# Mutating a minibinder against a Chloroflexota dCTP deaminase

The target was dCTP deaminase from Chloroflexota.

Target sequence: MAILSDQEIWFLIQSVRLKIDPIPEQEAVSPSAIDLTLGSSFRVFEEIEEDNDSAVTLSIDTRQSGRVMDALERYSTTEVIQDGGSLELKPGRFALAWTREHITLPNFLAARVEGRSTAARVGLSVHQSAPTVHSTFSGRLQLEMTNAGPFTIQLFPGQTICQLILETMSLPALNPLQSVHQSR

Starting binder: DEEYFKKLLRKKFTATEKDLDDFLSFIRSISDEAIFNIRELYVRQVASPKKIPLKDFLQLLKEEVARQ

In silico complex, binder last:
Amino acid sequence: MAILSDQEIWFLIQSVRLKIDPIPEQEAVSPSAIDLTLGSSFRVFEEIEEDNDSAVTLSIDTRQSGRVMDALERYSTTEVIQDGGSLELKPGRFALAWTREHITLPNFLAARVEGRSTAARVGLSVHQSAPTVHSTFSGRLQLEMTNAGPFTIQLFPGQTICQLILETMSLPALNPLQSVHQSR
Amino acid sequence: DEEYFKKLLRKKFTATEKDLDDFLSFIRSISDEAIFNIRELYVRQVASPKKIPLKDFLQLLKEEVARQ
Repeated sequence: MAILSDQEIWFLIQSVRLKIDPIPEQEAVSPSAIDLTLGSSFRVFEEIEEDNDSAVTLSIDTRQSGRVMDALERYSTTEVIQDGGSLELKPGRFALAWTREHITLPNFLAARVEGRSTAARVGLSVHQSAPTVHSTFSGRLQLEMTNAGPFTIQLFPGQTICQLILETMSLPALNPLQSVHQSR
Repeated sequence: DEEYFKKLLRKKFTATEKDLDDFLSFIRSISDEAIFNIRELYVRQVASPKKIPLKDFLQLLKEEVARQ
């Protein structure tokens, strides 16, 4: 298996097998990756105060996906940042975001999401333990952002936020990604 | 950014504007399975130091797709 170079990336974009909407600018395609940009929607978490009802209120059993979803709904809100605005991500805080680009992978490609070194040097991560973009994925990429650094980080819709590293699979995927996994 | 891709093709192939248009039309018209099968021919050719006519390369791809 091999990482796609810019030469194969453009071939697959122009043959309409790698679909990226909007189509990246020439400069967004580096020798071995595609720069992606930050969308306008964020899921932000409020500070969680201890609840005297039970320890379950402050803990999540991740084996139960319904409880994970309930916690997201209870303790986070969706914010849409308009042109010229920013989201402030304070030290130690976590947010969900999405790329502006809608990505569709054919059944013979997979990808990985990686951060950019400049942002990483001040403690920004853009994924936790789930960088994999499975073949046949279609959607905006969810970014699991954490600020591990000492500074408040300003996040602007439209900024370059991550890079997509594309890989060929040894064989096309047999089964398409199930719809429940398309938005991760 | 079709024009940028045409520039990349001219770097690797000798081609008229018609040759470039025919190549783009062909790769857009064939199935995903056909693209998967021929992409290694493309990668191998663009990695080669030898520059060939795009018209000749297109004919090779058409023959490969027809064999499938």

All structures and outcomes here came from computational prediction, not measurement, and real binding may differ.

## Step 1: R39Y

The binder's R39, in helix 3, rested against the target's F108 and T168. With tyrosine there, the modelled interaction was about as strong, so the starting design remained the baseline. Y39 hydrogen-bonded to the target's E8 and packed on E8, F11, L12 and T168, but lost F108. The new contacts may only have offset what arginine had provided.

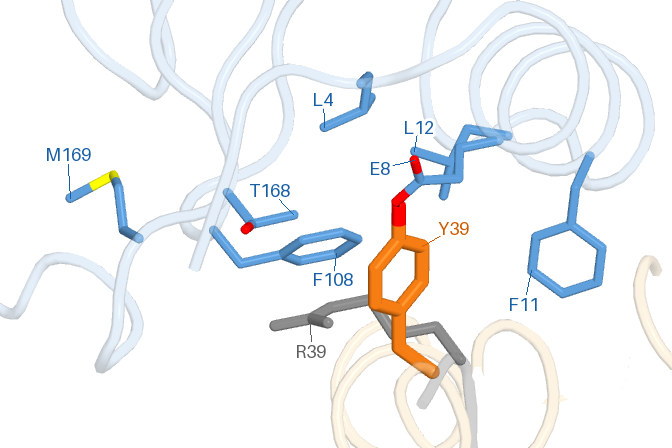
R39Y near the target's E8, F11, L12, F108 and T168, with the old side chain gray, the new one orange and target residues blue. Here and below, any dashes link polar atoms that lie close in one sampled model; a bond that most other predictions lack is treated as absent in the text.

## Step 2: Y42W

Y42, also in binder helix 3, lay against the target's F11. The tryptophan variant was predicted to bind worse and was dropped. W42 still touched F11, and the binder's R39 gained a salt bridge to target E8, but binder V43 lost its packing on E8. The bulkier ring may have shifted the helix.

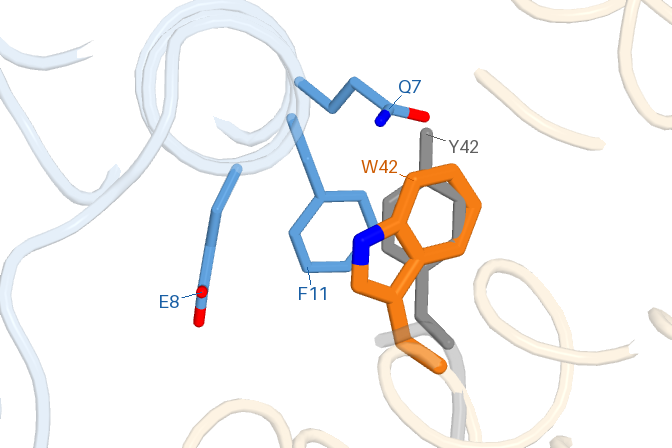
Y42W beside the target's Q7, E8 and F11.

## Step 3: F36Y

In the same binder helix, F36 packed on the target's F108 and P172. The score barely distinguished tyrosine from phenylalanine, and the baseline stood. Y36 kept both contacts and hydrogen-bonded to the backbone of target S170. A hydroxyl gives up water to make such a bond, which could explain the lack of gain.

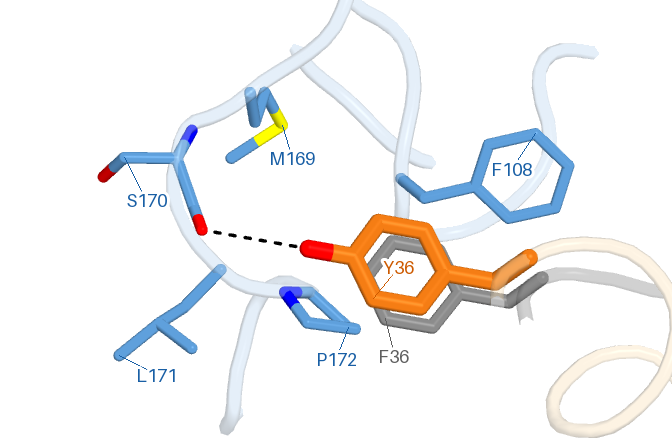
F36Y with the target's F108 and the stretch from M169 to P172.

## Step 4: V46I

The binder's V46, further along helix 3, only grazed the target's Q7. Isoleucine left predicted binding essentially unchanged and was not kept. Its extra carbon did bring it into contact with Q7, but a small nonpolar touch on a polar residue was probably worth little.

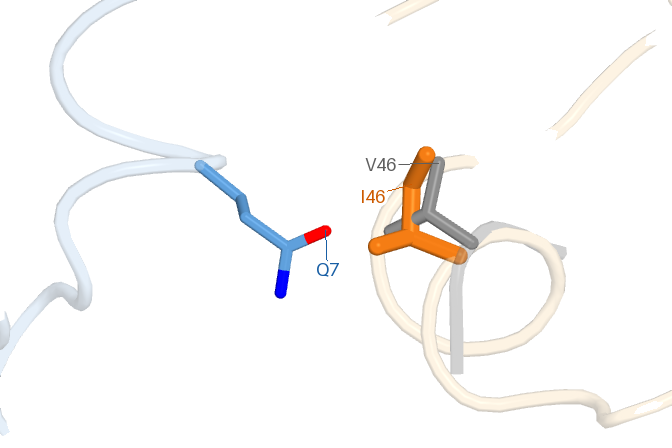
V46I next to the target's Q7.

## Step 5: S31R

S31 sat in the binder loop before helix 3, just brushing the target's R17. Arginine made no real difference to the modelled interaction, so serine stayed. R31 hardly reached R17 either, and the salt bridge from binder R39 to target E8 reappeared without evident benefit.

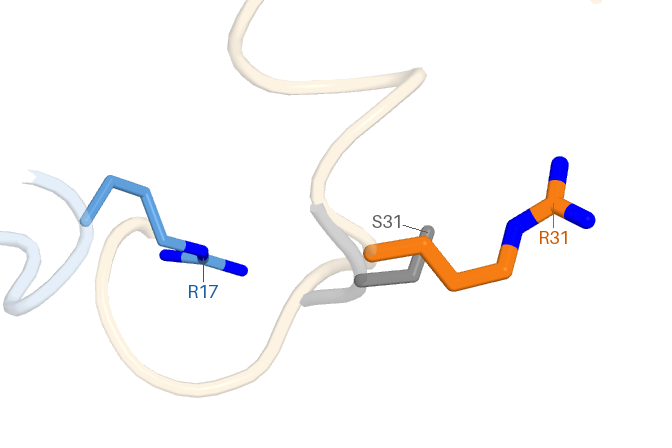
S31R near the target's R17.

## Step 6: Y4T

In binder helix 1, Y4 packed against the target's W10 and Q26. Threonine was inferior by the score and was discarded. T4 touched both residues and added a hydrogen bond to Q26, while binder R39 again paired with target E8. A short side chain probably could not replace the broad face of a ring against tryptophan.

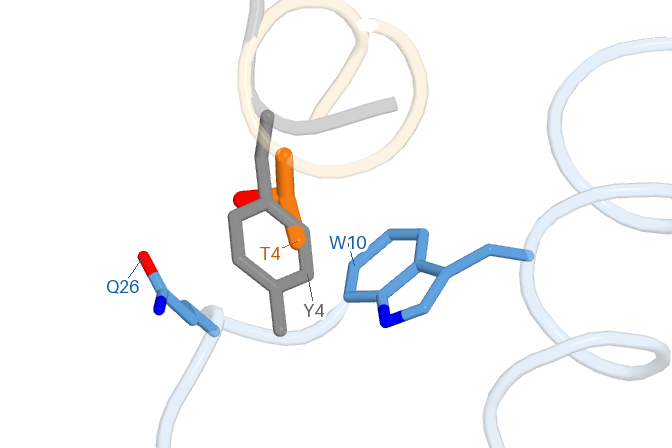
Y4T with the target's W10 and Q26.

## Step 7: I30V

The binder's loop residue I30 hydrogen-bonded to the target's R17 through the backbone. With valine, the modelled interaction got stronger, and this became the baseline.

V30 kept that bond, while binder R39 gained the salt bridge to target E8 and packing on target F11. The bridge had also appeared in variants that did not improve, so it was unlikely to be the whole explanation. The smaller side chain may have let the loop and helix 3 settle differently.

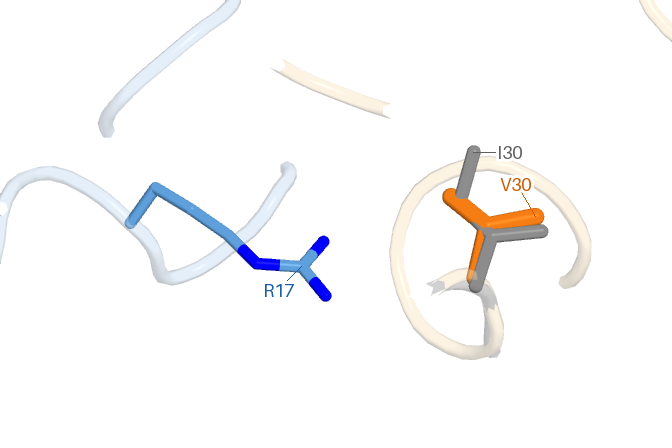
I30V beside the target's R17.

## Step 8: L8M

L8, in binder helix 1, leaned on the target's W10. Methionine was predicted to bind about equally well and was not carried forward. M8 kept W10 and also reached target Q7, though the cost of ordering a more flexible side chain may have cancelled any gain.

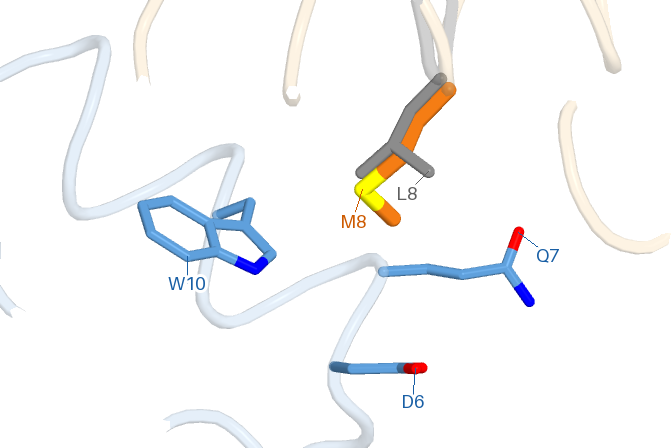
L8M near the target's D6, Q7 and W10.

## Step 9: Y4L

This step returned to the binder's Y4 and its contacts with the target's W10 and Q26. The modelled interaction got weaker with leucine, so tyrosine stayed. L4 touched both partners, and binder S31 picked up a backbone hydrogen bond to target R17. Together with threonine, this suggested that position 4 needed a flat ring more than hydrophobicity alone.

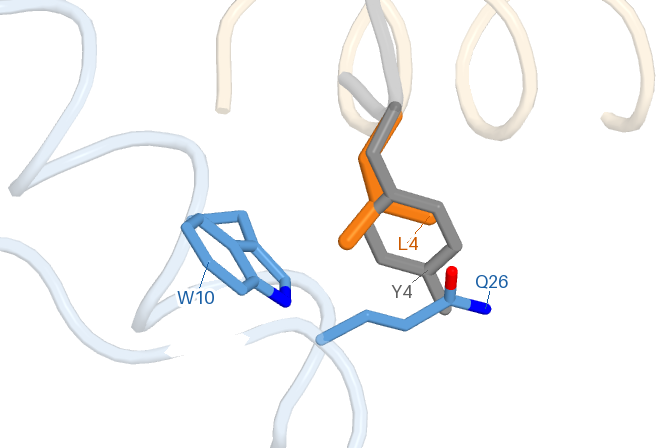
Y4L with the target's W10 and Q26.

## Step 10: Y42M

The binder's Y42, which packed on the target's F11, was changed to methionine. This variant was predicted to bind far worse and was rejected. It could not be placed reliably on the target, so its contacts were unknown. Since tryptophan had also fared worse, the site seemed to prefer a ring of tyrosine's size and shape.

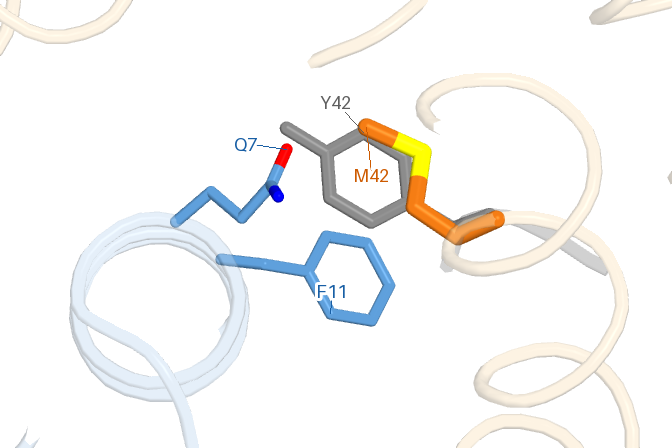
Y42M near the target's Q7 and F11.

## Step 11: D1I+I27A

The binder's terminal D1 lightly touched the target's W10, Q14 and P24. Its I27, in helix 2, packed on the target's F11 and S15 and made a backbone hydrogen bond to R17. The pair of mutations was inferior by the score, and neither was kept.

I1 packed on the target's W10 and I23, and binder R28 gained a backbone bond to target R17. A27 retained only its backbone bond, while the binder's I35 and R39 also lost target F11. Thinner coverage of F11 was a plausible cause, but the two mutations were not tested separately.

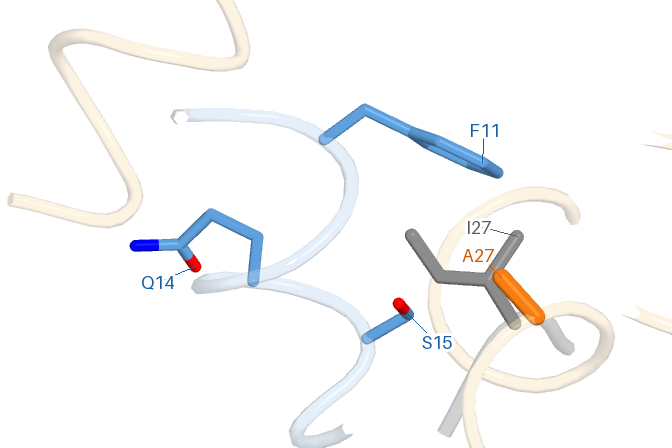
I27A with the target's F11, Q14 and S15.

## Step 12: I35F

In binder helix 3, I35 contacted the target's F11, R17 and F108. Phenylalanine proved superior by the score and joined I30V in the baseline. F35 kept all three partners and added the target's L12 and S15, while binder R39 traded target T168 for L12. The larger ring probably filled this mostly hydrophobic patch more completely.

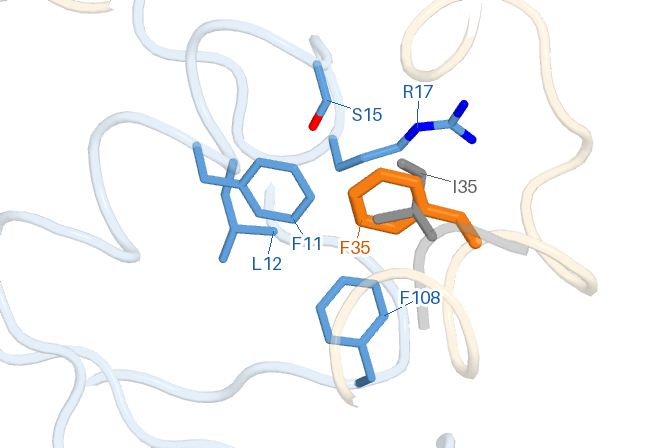
I35F among the target's F11, L12, S15, R17 and F108.

## Step 13: Y4H

Histidine was next in place of the binder's Y4, still lying against the target's W10 and Q26. Predicted binding held about level, and the baseline kept tyrosine. H4 packed on both residues and hydrogen-bonded to Q26. Threonine had made that bond too and fared worse, so the aromatic ring was the likelier reason histidine was tolerated.

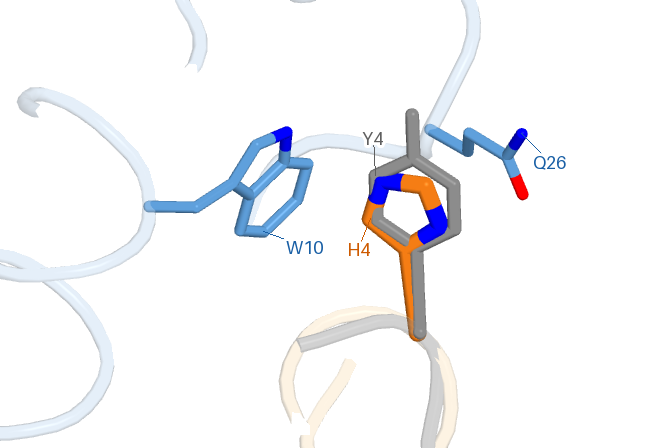
Y4H with the target's W10 and Q26.

## Step 14: D1S+R39Y

By now the binder's D1 made a backbone hydrogen bond to the target's Q14. Its R39 packed on the target's E8, F11, L12 and F108 and formed a salt bridge with E8. The double mutant was predicted to bind better, and both mutations entered the baseline.

S1 only skimmed the target's W10 and Q14. Y39 kept arginine's packing partners, added target T168 and replaced the salt bridge with a hydrogen bond to E8. Binder Y42 also gained a hydrogen bond to the backbone of target Q7. Tyrosine may have fitted better alongside the binder's new F35, but R39Y had been neutral in step 1 and D1S was never tried alone, so neither could be credited.

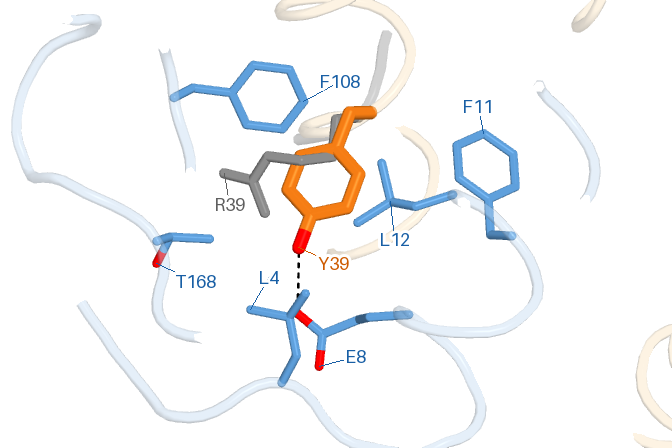
R39Y with the target's E8, F11, L12, F108 and T168.

## Step 15: V46I

The binder's V46, still in marginal contact with the target's Q7, was again changed to isoleucine. The modelled interaction grew neither stronger nor weaker to any real degree, and valine stayed. I46 packed on Q7, but binder Y42 lost its hydrogen bond to that residue's backbone, possibly an even trade.

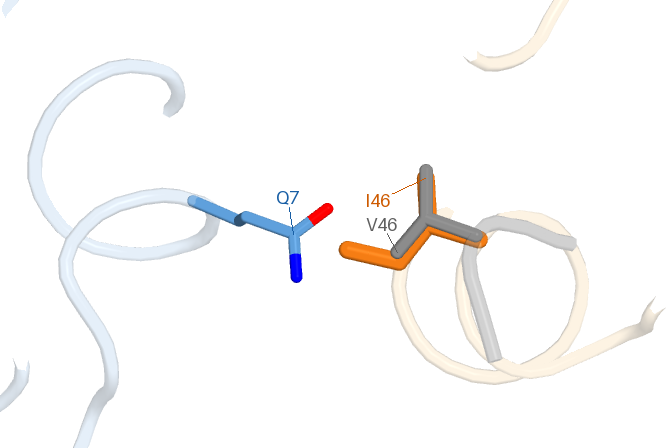
V46I beside the target's Q7.

## Step 16: L60I

L60, in binder helix 4, had no consistent contact with the target. The isoleucine variant scored about the same and was set aside. I60 made no steady contact either, as might be expected of a conservative swap away from the interface.

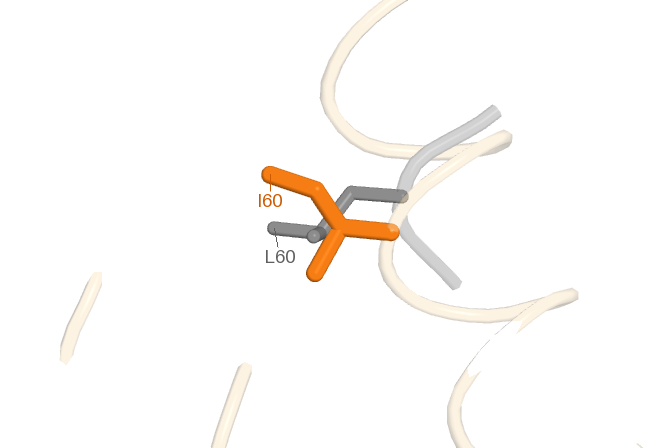
L60I, with no target residue close enough to be drawn.

## Step 17: S31A

The binder's loop residue S31 had only a slight contact with the target's R17. With alanine, predicted binding was far worse, and the baseline was retained. No trustworthy binding pose emerged, and serine's slight contact did not explain such a loss. The loop may have needed a polar residue here, although arginine had been tolerated only in an earlier background.

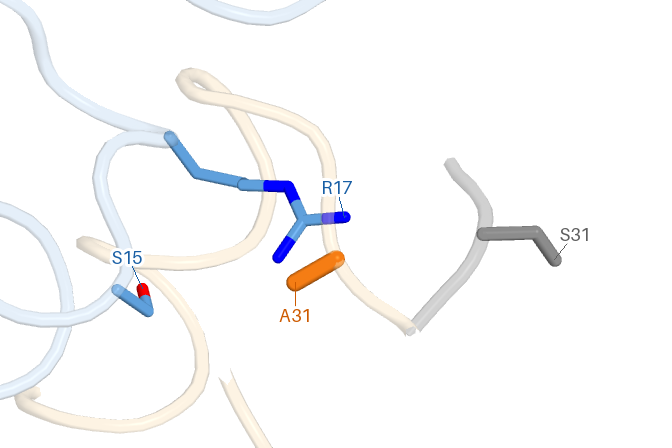
S31A laid onto the earlier design's pose, near the target's S15 and R17.

## The final design and what the target favors

The best design was the baseline from step 14, carrying D1S+I30V+I35F+R39Y. It was predicted to bind far better than the starting design, with a confidently modelled interface.

Final binder: SEEYFKKLLRKKFTATEKDLDDFLSFIRSVSDEAFFNIYELYVRQVASPKKIPLKDFLQLLKEEVARQ

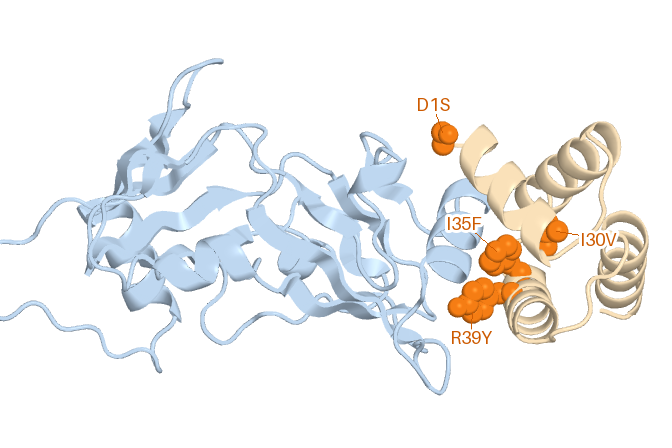
The whole final complex, with the target pale blue, the binder pale orange and side chains that differ from the start as orange spheres.

The predictions favored broad, largely aromatic coverage of the target's W10, F11 and F108. Binder Y4, F5 and L8 covered W10, and binder F5, F23, I27, F35, Y39 and Y42 surrounded F11. Binder F35, F36 and Y39 met F108. Among the residues tried, position 4 needed a ring, either tyrosine or histidine, position 35 preferred phenylalanine, and position 42 did best with tyrosine. Tyrosine at 39 came with a gain only in the later background, together with serine at 1.

Polar contacts complemented this packing. The target's R17 met the backbone at binder positions 27 and 30, with valine favored at 30, and formed a salt bridge with binder D32. Binder R28, Y39 and Y42 hydrogen-bonded to the target's Q14, E8 and Q7, respectively.

The predictions argued against threonine or leucine at binder position 4, tryptophan or methionine at 42, alanine at 31, and the combination D1I+I27A. They gave little reward for an extra hydrogen bond or light contact at positions 8, 36 or 46, and favored keeping the hydrophobic patch around the target's F11 well filled.